Antibody Fv variants against a tail fiber assembly protein

Target, tail fiber assembly protein: MSTLYAVIENGVVVNTIVYDGEAELDIFDNQQLVSISDTAAVSPGIGWLYSNGEFIAPPEPERQHEELVAEAEQIKQSLIDSSLASIDLIQLKLRAGRKLTPEETTRLNAVLDYVDAVSAVDTDAAPNIDWPEFPAAK

Starting Fv: VH: EVQLVESGAEVKKPGSSVKVSCKASGGTFFIVVISWVRQAPGQGLEWMGRIITGLGNTRYAQKFQGRVTITADESTSTAYMELSSLRSEDTAVYYCARGKGGLSPRGFKYWGQGTTVTVSS VL: QSALTQPASVSGSLGQSVTISCTGTSSDVYDMDYVSWYQQHPGKAPNLMIYDSNRASGVSNRFSGSKSGNTASLTISGLQAEDEADYYCSSYISFFEVVFGGGTKLTVL

A model of the two together, with the target as the first chain:
């Protein structure tokens, strides 16, 4: 039965392969195969360290401020887009000149207030952003 | 008030997958962060990842990257966590959890009852 | 293997006070943003006690949280037998990512 193996070179996972443990492999002399099933509850990948029989996750890379702002802008835009999509039928009714129910009017205004609040978020404050809560149904 | 109810206990063989469900009630399930946290016997709490419902946006802890998939079905107010390539070390209680507010960074007020997953030969 | 370090155990006598520390060990948790504390009794889900130095609803004023730099503290005064439990800190990282400390077993003598 074939299982997953890490190919180790100089203490670093350089590849992962499916291997039955029996077939001859064409790997370099400076490489080592280690069964991934031999490790404690981790799924090592390329770039992980292997030392003293253990797989060690690489340190999380330090994020630059502009990367954090870009991630915050993506979340901001997603919140706006998804919130507006949640009222697409209400928007269609308005464009068609139809009257909204009181419940629909309340929902429309709550979502618009939410979009205003999210739009006002200063993403330069990333990663320390308190995002507005999406309004409860009703 | 928010309640989270998880699916029942599972016994699995190494190499298989498990998918745990978490049904939410008593609150909105749109633009809500649902996290999954596990606890092996005698061990501490371990955050596995989260989804923002409605957005489908996910993040996973580095340790589980590649083995965990978190999804949500807004129509049934249910989140799912699937863990593949199970090993004996994955034996644990798996919790779903969320904050008091759907997007709150202020801890997890609401927890499922926990789902015991046992991985043994 | 947690980015937050807690003592493995602490003990105190009935009526005394104990403090459990939670220290960030990497750049991701250096500022200890939005620290929360959980109490867990055997066989039960964790219970949120403290969030961002505030007590959660219904939590006794015997429980208090504080933070200075990369270290947060949970103080339990007037120890009672039912306070014997495991205690976990957590820190918000970014974009709704969370890390937990390794946990502290509190024994009430």
């Amino acid at each position: 039965m074939s299982t997953l193996y890490a190919v180790i070179e100089n203490g670093v996972v350089v590849n992962t392969i499916v291997y039955d443990g029996e077939a001859e492999l064409d790997i370099f002399d400076n490489q080592q195969l280690v069964s991934i099933s031999d490790t404690a509850a981790v799924s090592p990948g390329i770039g992980w360290l292997y030392s003293n029989g253990e797989f060690i996750a690489p340190p999380e890379p330090e994020r630059q401020h502009e990367e954090l702002v870009a991630e915050a802008e993506q979340i901001k835009q997603s919140l706006i887009d998804s919130s507006l999509a949640s009222i697409d039928l209400i928007q269609l009714k308005l464009r068609a000149g139809r009257k909204l129910t009181p419940e629909e009017t309340t929902r429309l205004n709550a979502v618009l207030d939410y979009v205003d609040a999210v739009s006002a978020v200063d993403t330069d404050a990333a990663p320390n952003i308190d995002w507005p809560e999406f309004p409860a149904a009703k | 008030e928010v309640q989270l109810v998880e699916s029942g206990a599972e016994v699995k063989k190494p190499g298989s997958s498990v998918k745990v469900s978490c049904k939410a009630s008593g609150g909105t399930f749109f633009i809500v962060v649902i996290s999954w946290v596990r606890q092996a016997p005698g061990q501490g709490l371990e955050w596995m990842g989260r989804i923002i419902t409605g957005l489908g946006n996910t993040r996973y802890a580095q340790k589980f990257q590649g083995r965990v998939t978190i999804t949500a079905d807004e129509s049934t107010s249910t989140a799912y966590m699937e863990l593949s390539s199970l090993r004996s070390e994955d034996t644990a209680v798996y919790y779903c959890a969320r904050g008091k507010g759907g997007l709150s960074p202020r801890g997890f007020k609401y927890w499922g009852q926990g789902t015991t997953v046992t991985v043994s030969s | 293997q947690s980015a937050l370090t807690q003592p493995a155990s602490v003990s105190g006598s009935l009526g005394q006070s104990v403090t459990i520390s939670c220290t960030g060990t990497s750049s991701d948790v250096y500022d200890m943003d939005y620290v929360s504390w959980y109490q867990q009794h055997p066989g039960k889900a964790p219970n949120l006690m403290i969030y961002d130095s505030n007590r959660a609803s219904g939590v006794s004023n015997r429980f208090s949280g504080s933070k200075s730099g990369n270290t947060a503290s949970l103080t339990i005064s007037g120890l009672q037998a039912e306070d014997e439990a495991d205690y976990y800190c957590s820190s918000y990282i970014s974009f709704f990512e969370v890390v937990f400390g390794g946990g502290t077993k509190l024994t009430v003598l």

The site is a helical stretch of the target, from L68 to S86, together with loop residues around R63 and from P127 to A136. Binder residues carry H: or L: for the heavy or light chain, target residues have no prefix, and numbering is sequential along each chain. All structures and effects on binding described here are computed predictions, not laboratory measurements. Each candidate is made from, and compared with, the parent sequence, meaning the best design so far.

The first candidate carries H:F30W and H:L103R; predicted affinity falls far below that of the parent sequence. In the parent, H:F30 lies against S82, S86 and F134, while H:L103 rests on W131 and makes a backbone hydrogen bond to E133. The candidate cannot be placed reliably on the target. Either the larger ring or a charge beside W131 could be responsible.

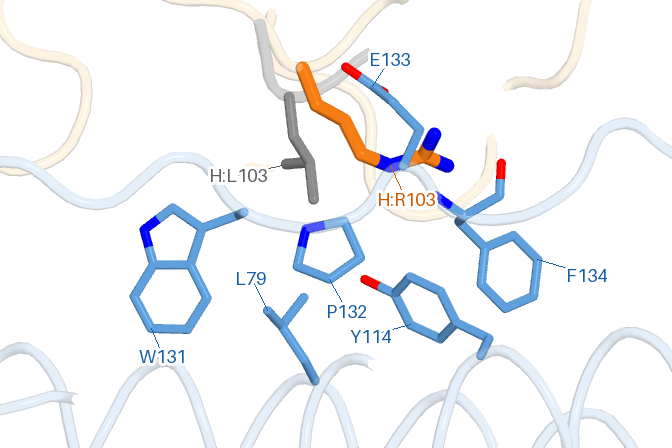
H:L103R overlaid on the parent's pose near W131 and E133, with the old side chain gray, the new one orange and target residues blue. Throughout, dashed lines are the polar contacts of just the one model drawn; some don't hold up in repeat predictions, and the text doesn't count them.

The candidate with H:F30V and H:G101H is predicted to be strongly affinity-lowering. Valine has less reach than the ring that meets F134, and histidine adds bulk where H:G101 only grazes E133. No dependable complex emerges, so both explanations are tentative.

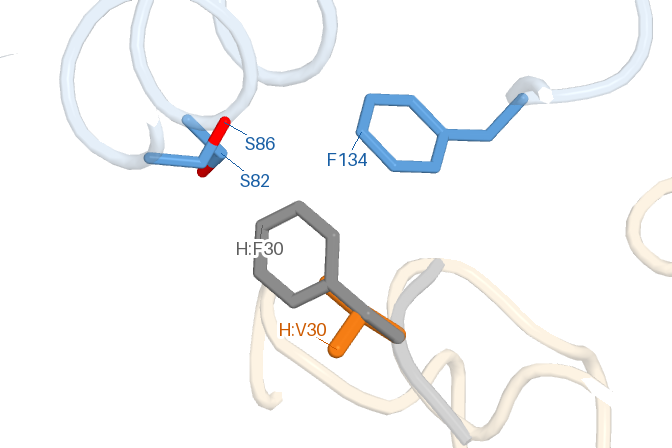
H:F30V overlaid on the parent's pose beside S82, S86 and F134.

With L:F95E, modelled binding comes out much weaker. The phenylalanine, in CDR-L3, sits against L68, E71 and A72. The new pose is uncertain, but glutamate probably gives up nonpolar packing while bringing a negative charge next to E71.

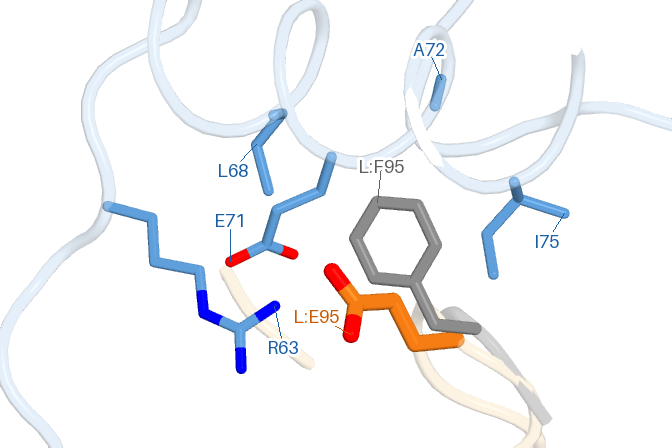
L:F95E overlaid on the parent's pose beside L68, E71 and A72.

With H:L55I installed, the Fv is expected to be a superior binder. This CDR-H2 residue touches S78 and L79 before and after. Nearby, H:G54 gains a backbone hydrogen bond to S82 and H:N57 meets I75, although H:L103 leaves W131 and H:R106 loses its salt bridge to D130. Isoleucine branches closer to the backbone, which may settle the loop against the helix. The swap is kept.

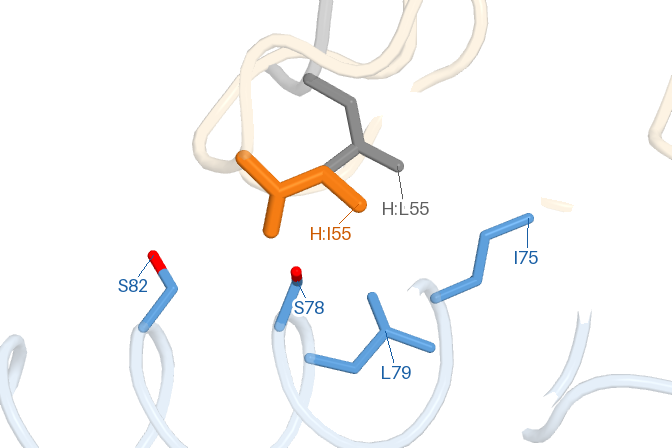
H:L55I with I75, S78, L79 and S82.

Once L:F95Y is introduced, the Fv is predicted to bind more loosely. Tyrosine keeps the contacts with L68, E71, A72 and I75 and adds a hydrogen bond to the L68 backbone. However, it loses P127, and H:N57 comes off I75. The new bond apparently does not repay the lost packing.

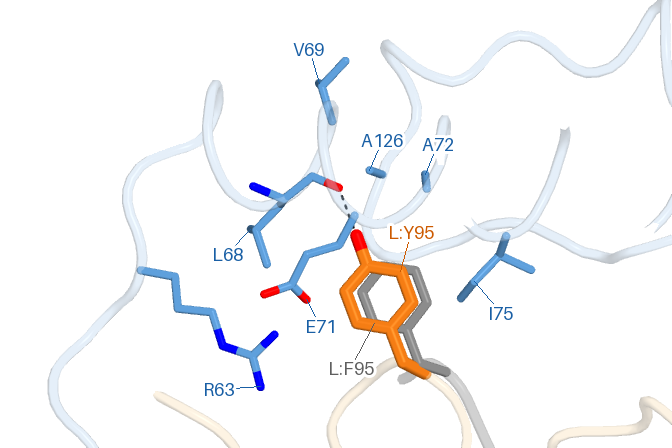
L:F95Y with L68, E71, A72 and I75.

The candidate combining L:Y34L and L:F95I shows better predicted binding. L:L34 gives up tyrosine's hydrogen bond to D130 and only brushes N128. L:I95 keeps E71, A72 and P127 but drops L68 and I75, and L:S94 leaves P127. Meanwhile H:R50 forms a salt bridge with E71, H:I52 reaches I75 and H:L103 returns to W131. Smaller light-chain residues may let the heavy chain seat better, though neither swap can be credited alone. Both enter the parent sequence.

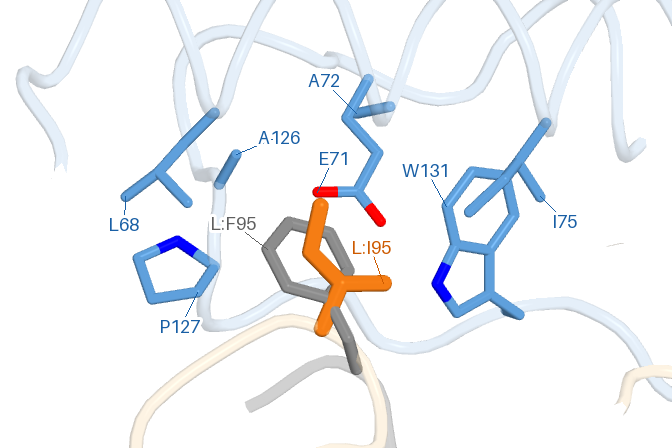
L:F95I with L68, E71, A72, I75 and P127.

The next candidate carries H:R59G and L:S94T; computed affinity drops sharply. Glycine removes a positive charge near R63 but makes no lasting contact itself. Threonine loses serine's hydrogen bond to R63, while L:I95 gains I75. A more flexible CDR-H2 or an awkward branched residue in CDR-L3 might outweigh any relief of charge repulsion.

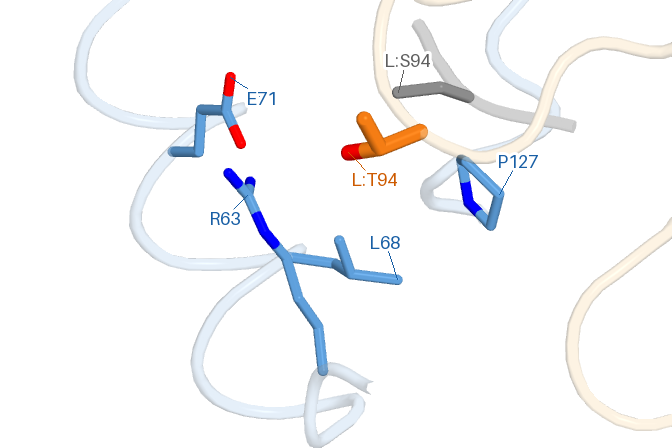
L:S94T with R63, L68, E71 and P127.

The pair H:G54T and L:F96I is modelled as strongly affinity-lowering. The backbone hydrogen bond from H:G54 to S82 disappears, and isoleucine fails to hold W131 as the phenylalanine ring does. The H:R50 salt bridge to E71 and the H:S104 backbone bond to E133 also go. Either swap could account for the damage.

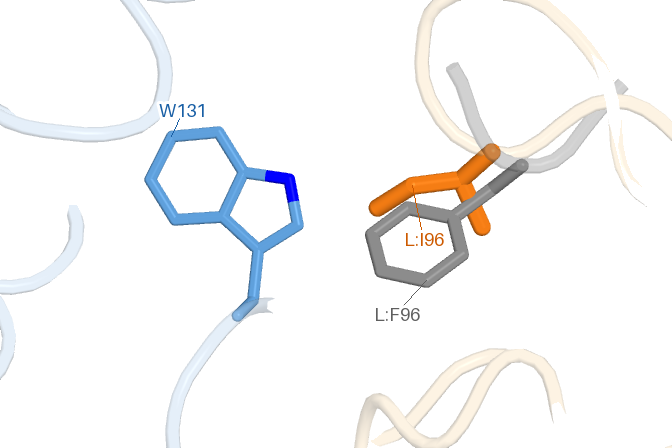
L:F96I beside W131.

With H:I31L and L:F96Y, predicted binding comes out weaker than for the parent sequence. Leucine retains L79 and F134 and adds Y114, and tyrosine stays on W131. H:R87 also picks up S43, and H:P105 meets D130. These contacts do not explain the decline.

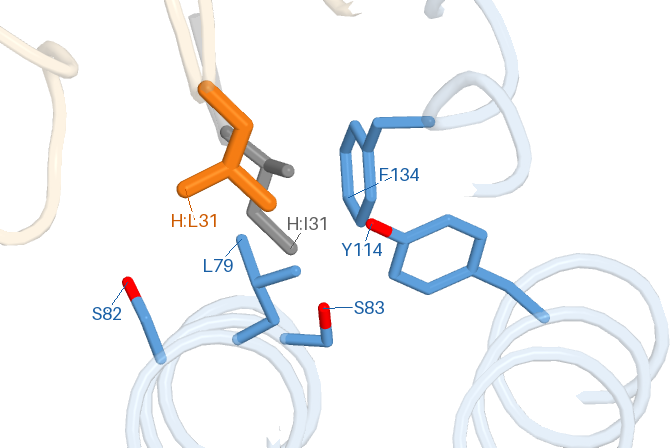
H:I31L with L79, Y114 and F134.

With H:I55W and L:S94W installed, the Fv is expected to be a far inferior binder. Tryptophans replace both the isoleucine against S78 and L79 and the serine bonded to R63, and no trustworthy pose results. One or both rings may be too large to fit.

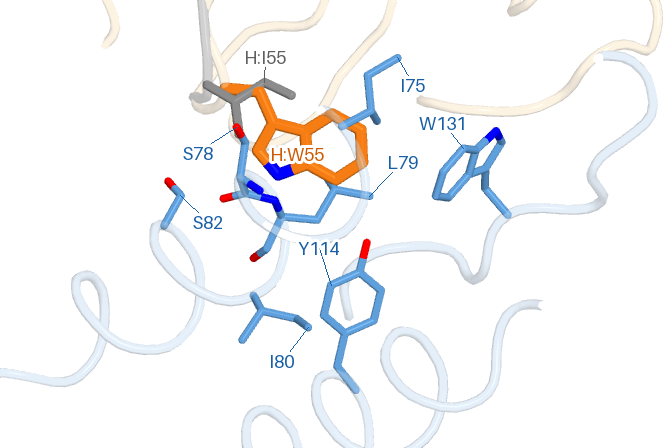
H:I55W overlaid on the parent's pose near I75, S78, L79 and S82.

Once L:S94G is introduced, the Fv is predicted to bind more tightly. Glycine gives up the hydrogen bond to R63 and only skims L68 and P127, but the pose shifts and L:I93 comes to rest on E60. Room or backbone freedom seems to matter more here than the bond, which would also fit the threonine and tryptophan candidates. The swap is carried forward.

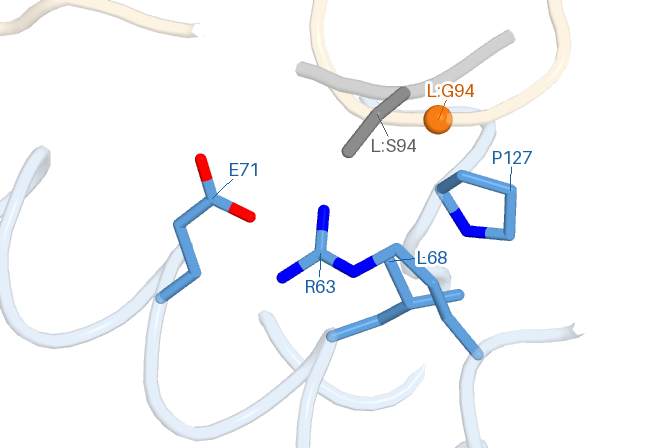
L:S94G with R63, L68, E71 and P127.

The L:E97T candidate shows essentially unchanged binding in the prediction. Glutamate forms a salt bridge with R63, whereas threonine has no stable contact. The bridge seems to add little, perhaps because water serves both charges about as well. The parent sequence keeps L:E97.

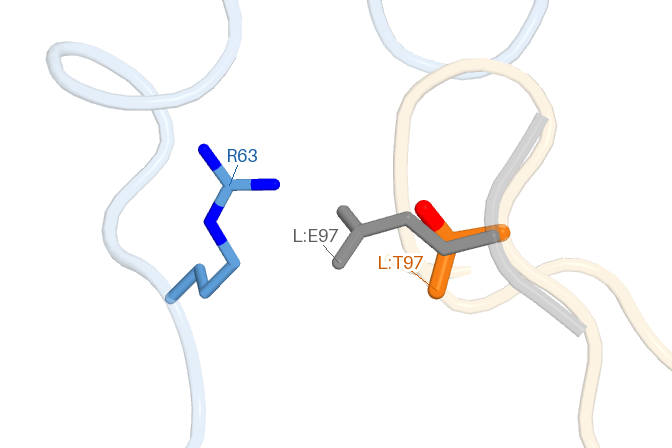
L:E97T beside R63.

Another candidate carries H:T28S; computed affinity roughly matches that of the parent sequence. Threonine, in CDR-H1, touches A136, and serine, a methyl group smaller, does not. That contact appears dispensable, and the swap is not retained.

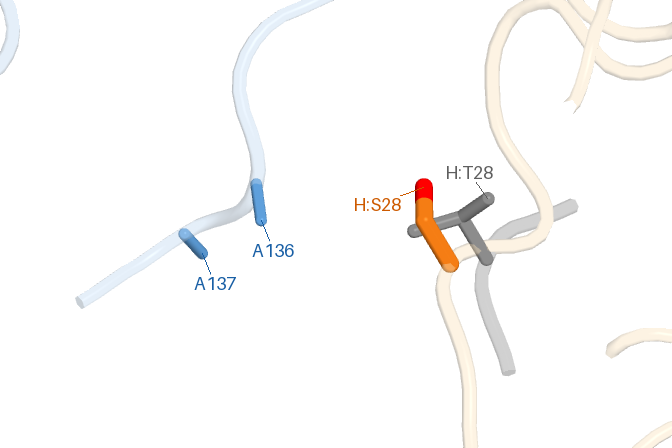
H:T28S beside A136 and A137.

The reversal H:I55L is predicted to be affinity-lowering. Leucine still lies against S78 and L79, but H:G54 loses its backbone bond to S82. This mirrors the earlier swap and suggests that isoleucine helps by positioning the neighbouring backbone. H:I55 stays.

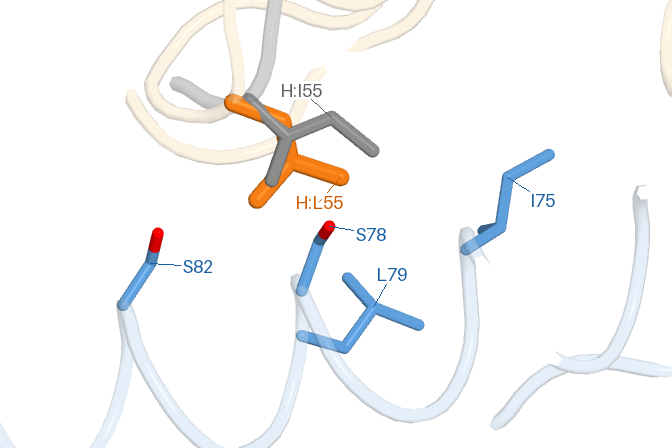
H:I55L with I75, S78, L79 and S82.

With L:V29S and L:I95Y, modelled binding comes out much weaker. Serine loses valine's contact with E62. Tyrosine bonds to the L68 backbone and adds packing against L68 and P127, but the pose shifts. H:R106 regains D130, while H:R50 loses E71 and both H:I52 and H:N57 leave I75. As with L:F95Y, the tyrosine may displace CDR-H2, although its effect is not isolated here.

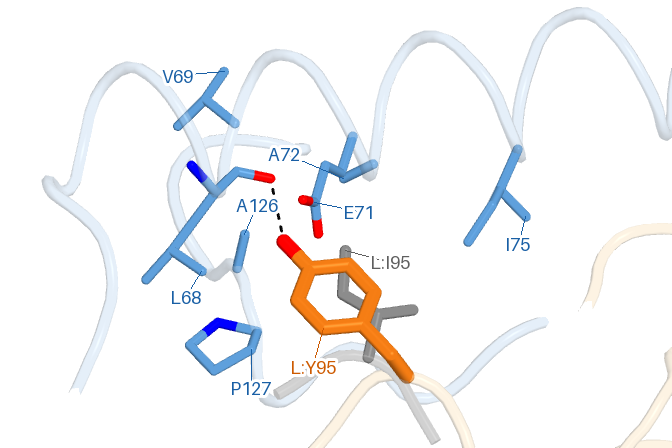
L:I95Y with L68, E71, A72, I75 and P127.

The best design overall carries H:L55I, L:Y34L, L:F95I and L:S94G. Its interface is modelled with confidence, and it is predicted to bind far better than the starting Fv.

Final Fv: VH: EVQLVESGAEVKKPGSSVKVSCKASGGTFFIVVISWVRQAPGQGLEWMGRIITGIGNTRYAQKFQGRVTITADESTSTAYMELSSLRSEDTAVYYCARGKGGLSPRGFKYWGQGTTVTVSS VL: QSALTQPASVSGSLGQSVTISCTGTSSDVYDMDLVSWYQQHPGKAPNLMIYDSNRASGVSNRFSGSKSGNTASLTISGLQAEDEADYYCSSYIGIFEVVFGGGTKLTVL

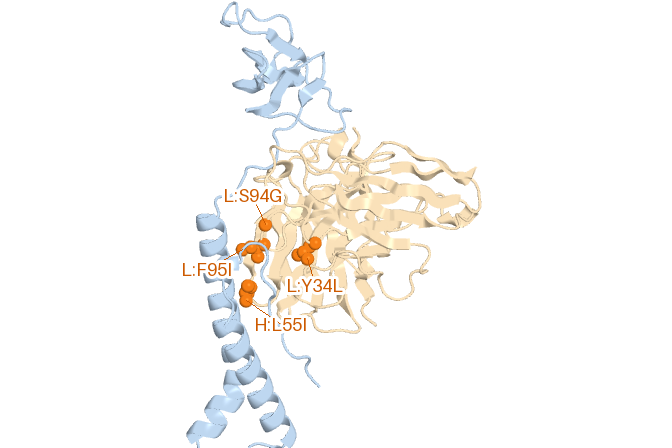
The final complex, with the target pale blue, the binder pale orange and side chains that differ from the start as orange spheres.

Against this target, the predictions favor compact nonpolar side chains along the helix: H:I55 on S78 and L79, H:I52 on I75, and L:I95 on E71, A72 and I75. Around them, H:R50 and H:R59 pair with E71, and the backbone of H:G54 bonds to S82. The target's aromatic loop residues take hydrophobic partners, with H:F30 and H:I31 on F134 and with H:L103 and L:F96 on W131, while the CDR-H3 backbone holds E133. Glycine is preferred at L:94, whereas H:28 and L:97 tolerate small polar replacements.

The predictions disfavor glutamate or tyrosine at L:95 and leucine at H:55. Evidence from paired swaps also cautions against bulk at L:94, H:54 or H:55, a charge at H:103, and removing the rings at H:30 or L:96. They favor keeping CDR-H2 seated on the helix over gaining an extra hydrogen bond from CDR-L3.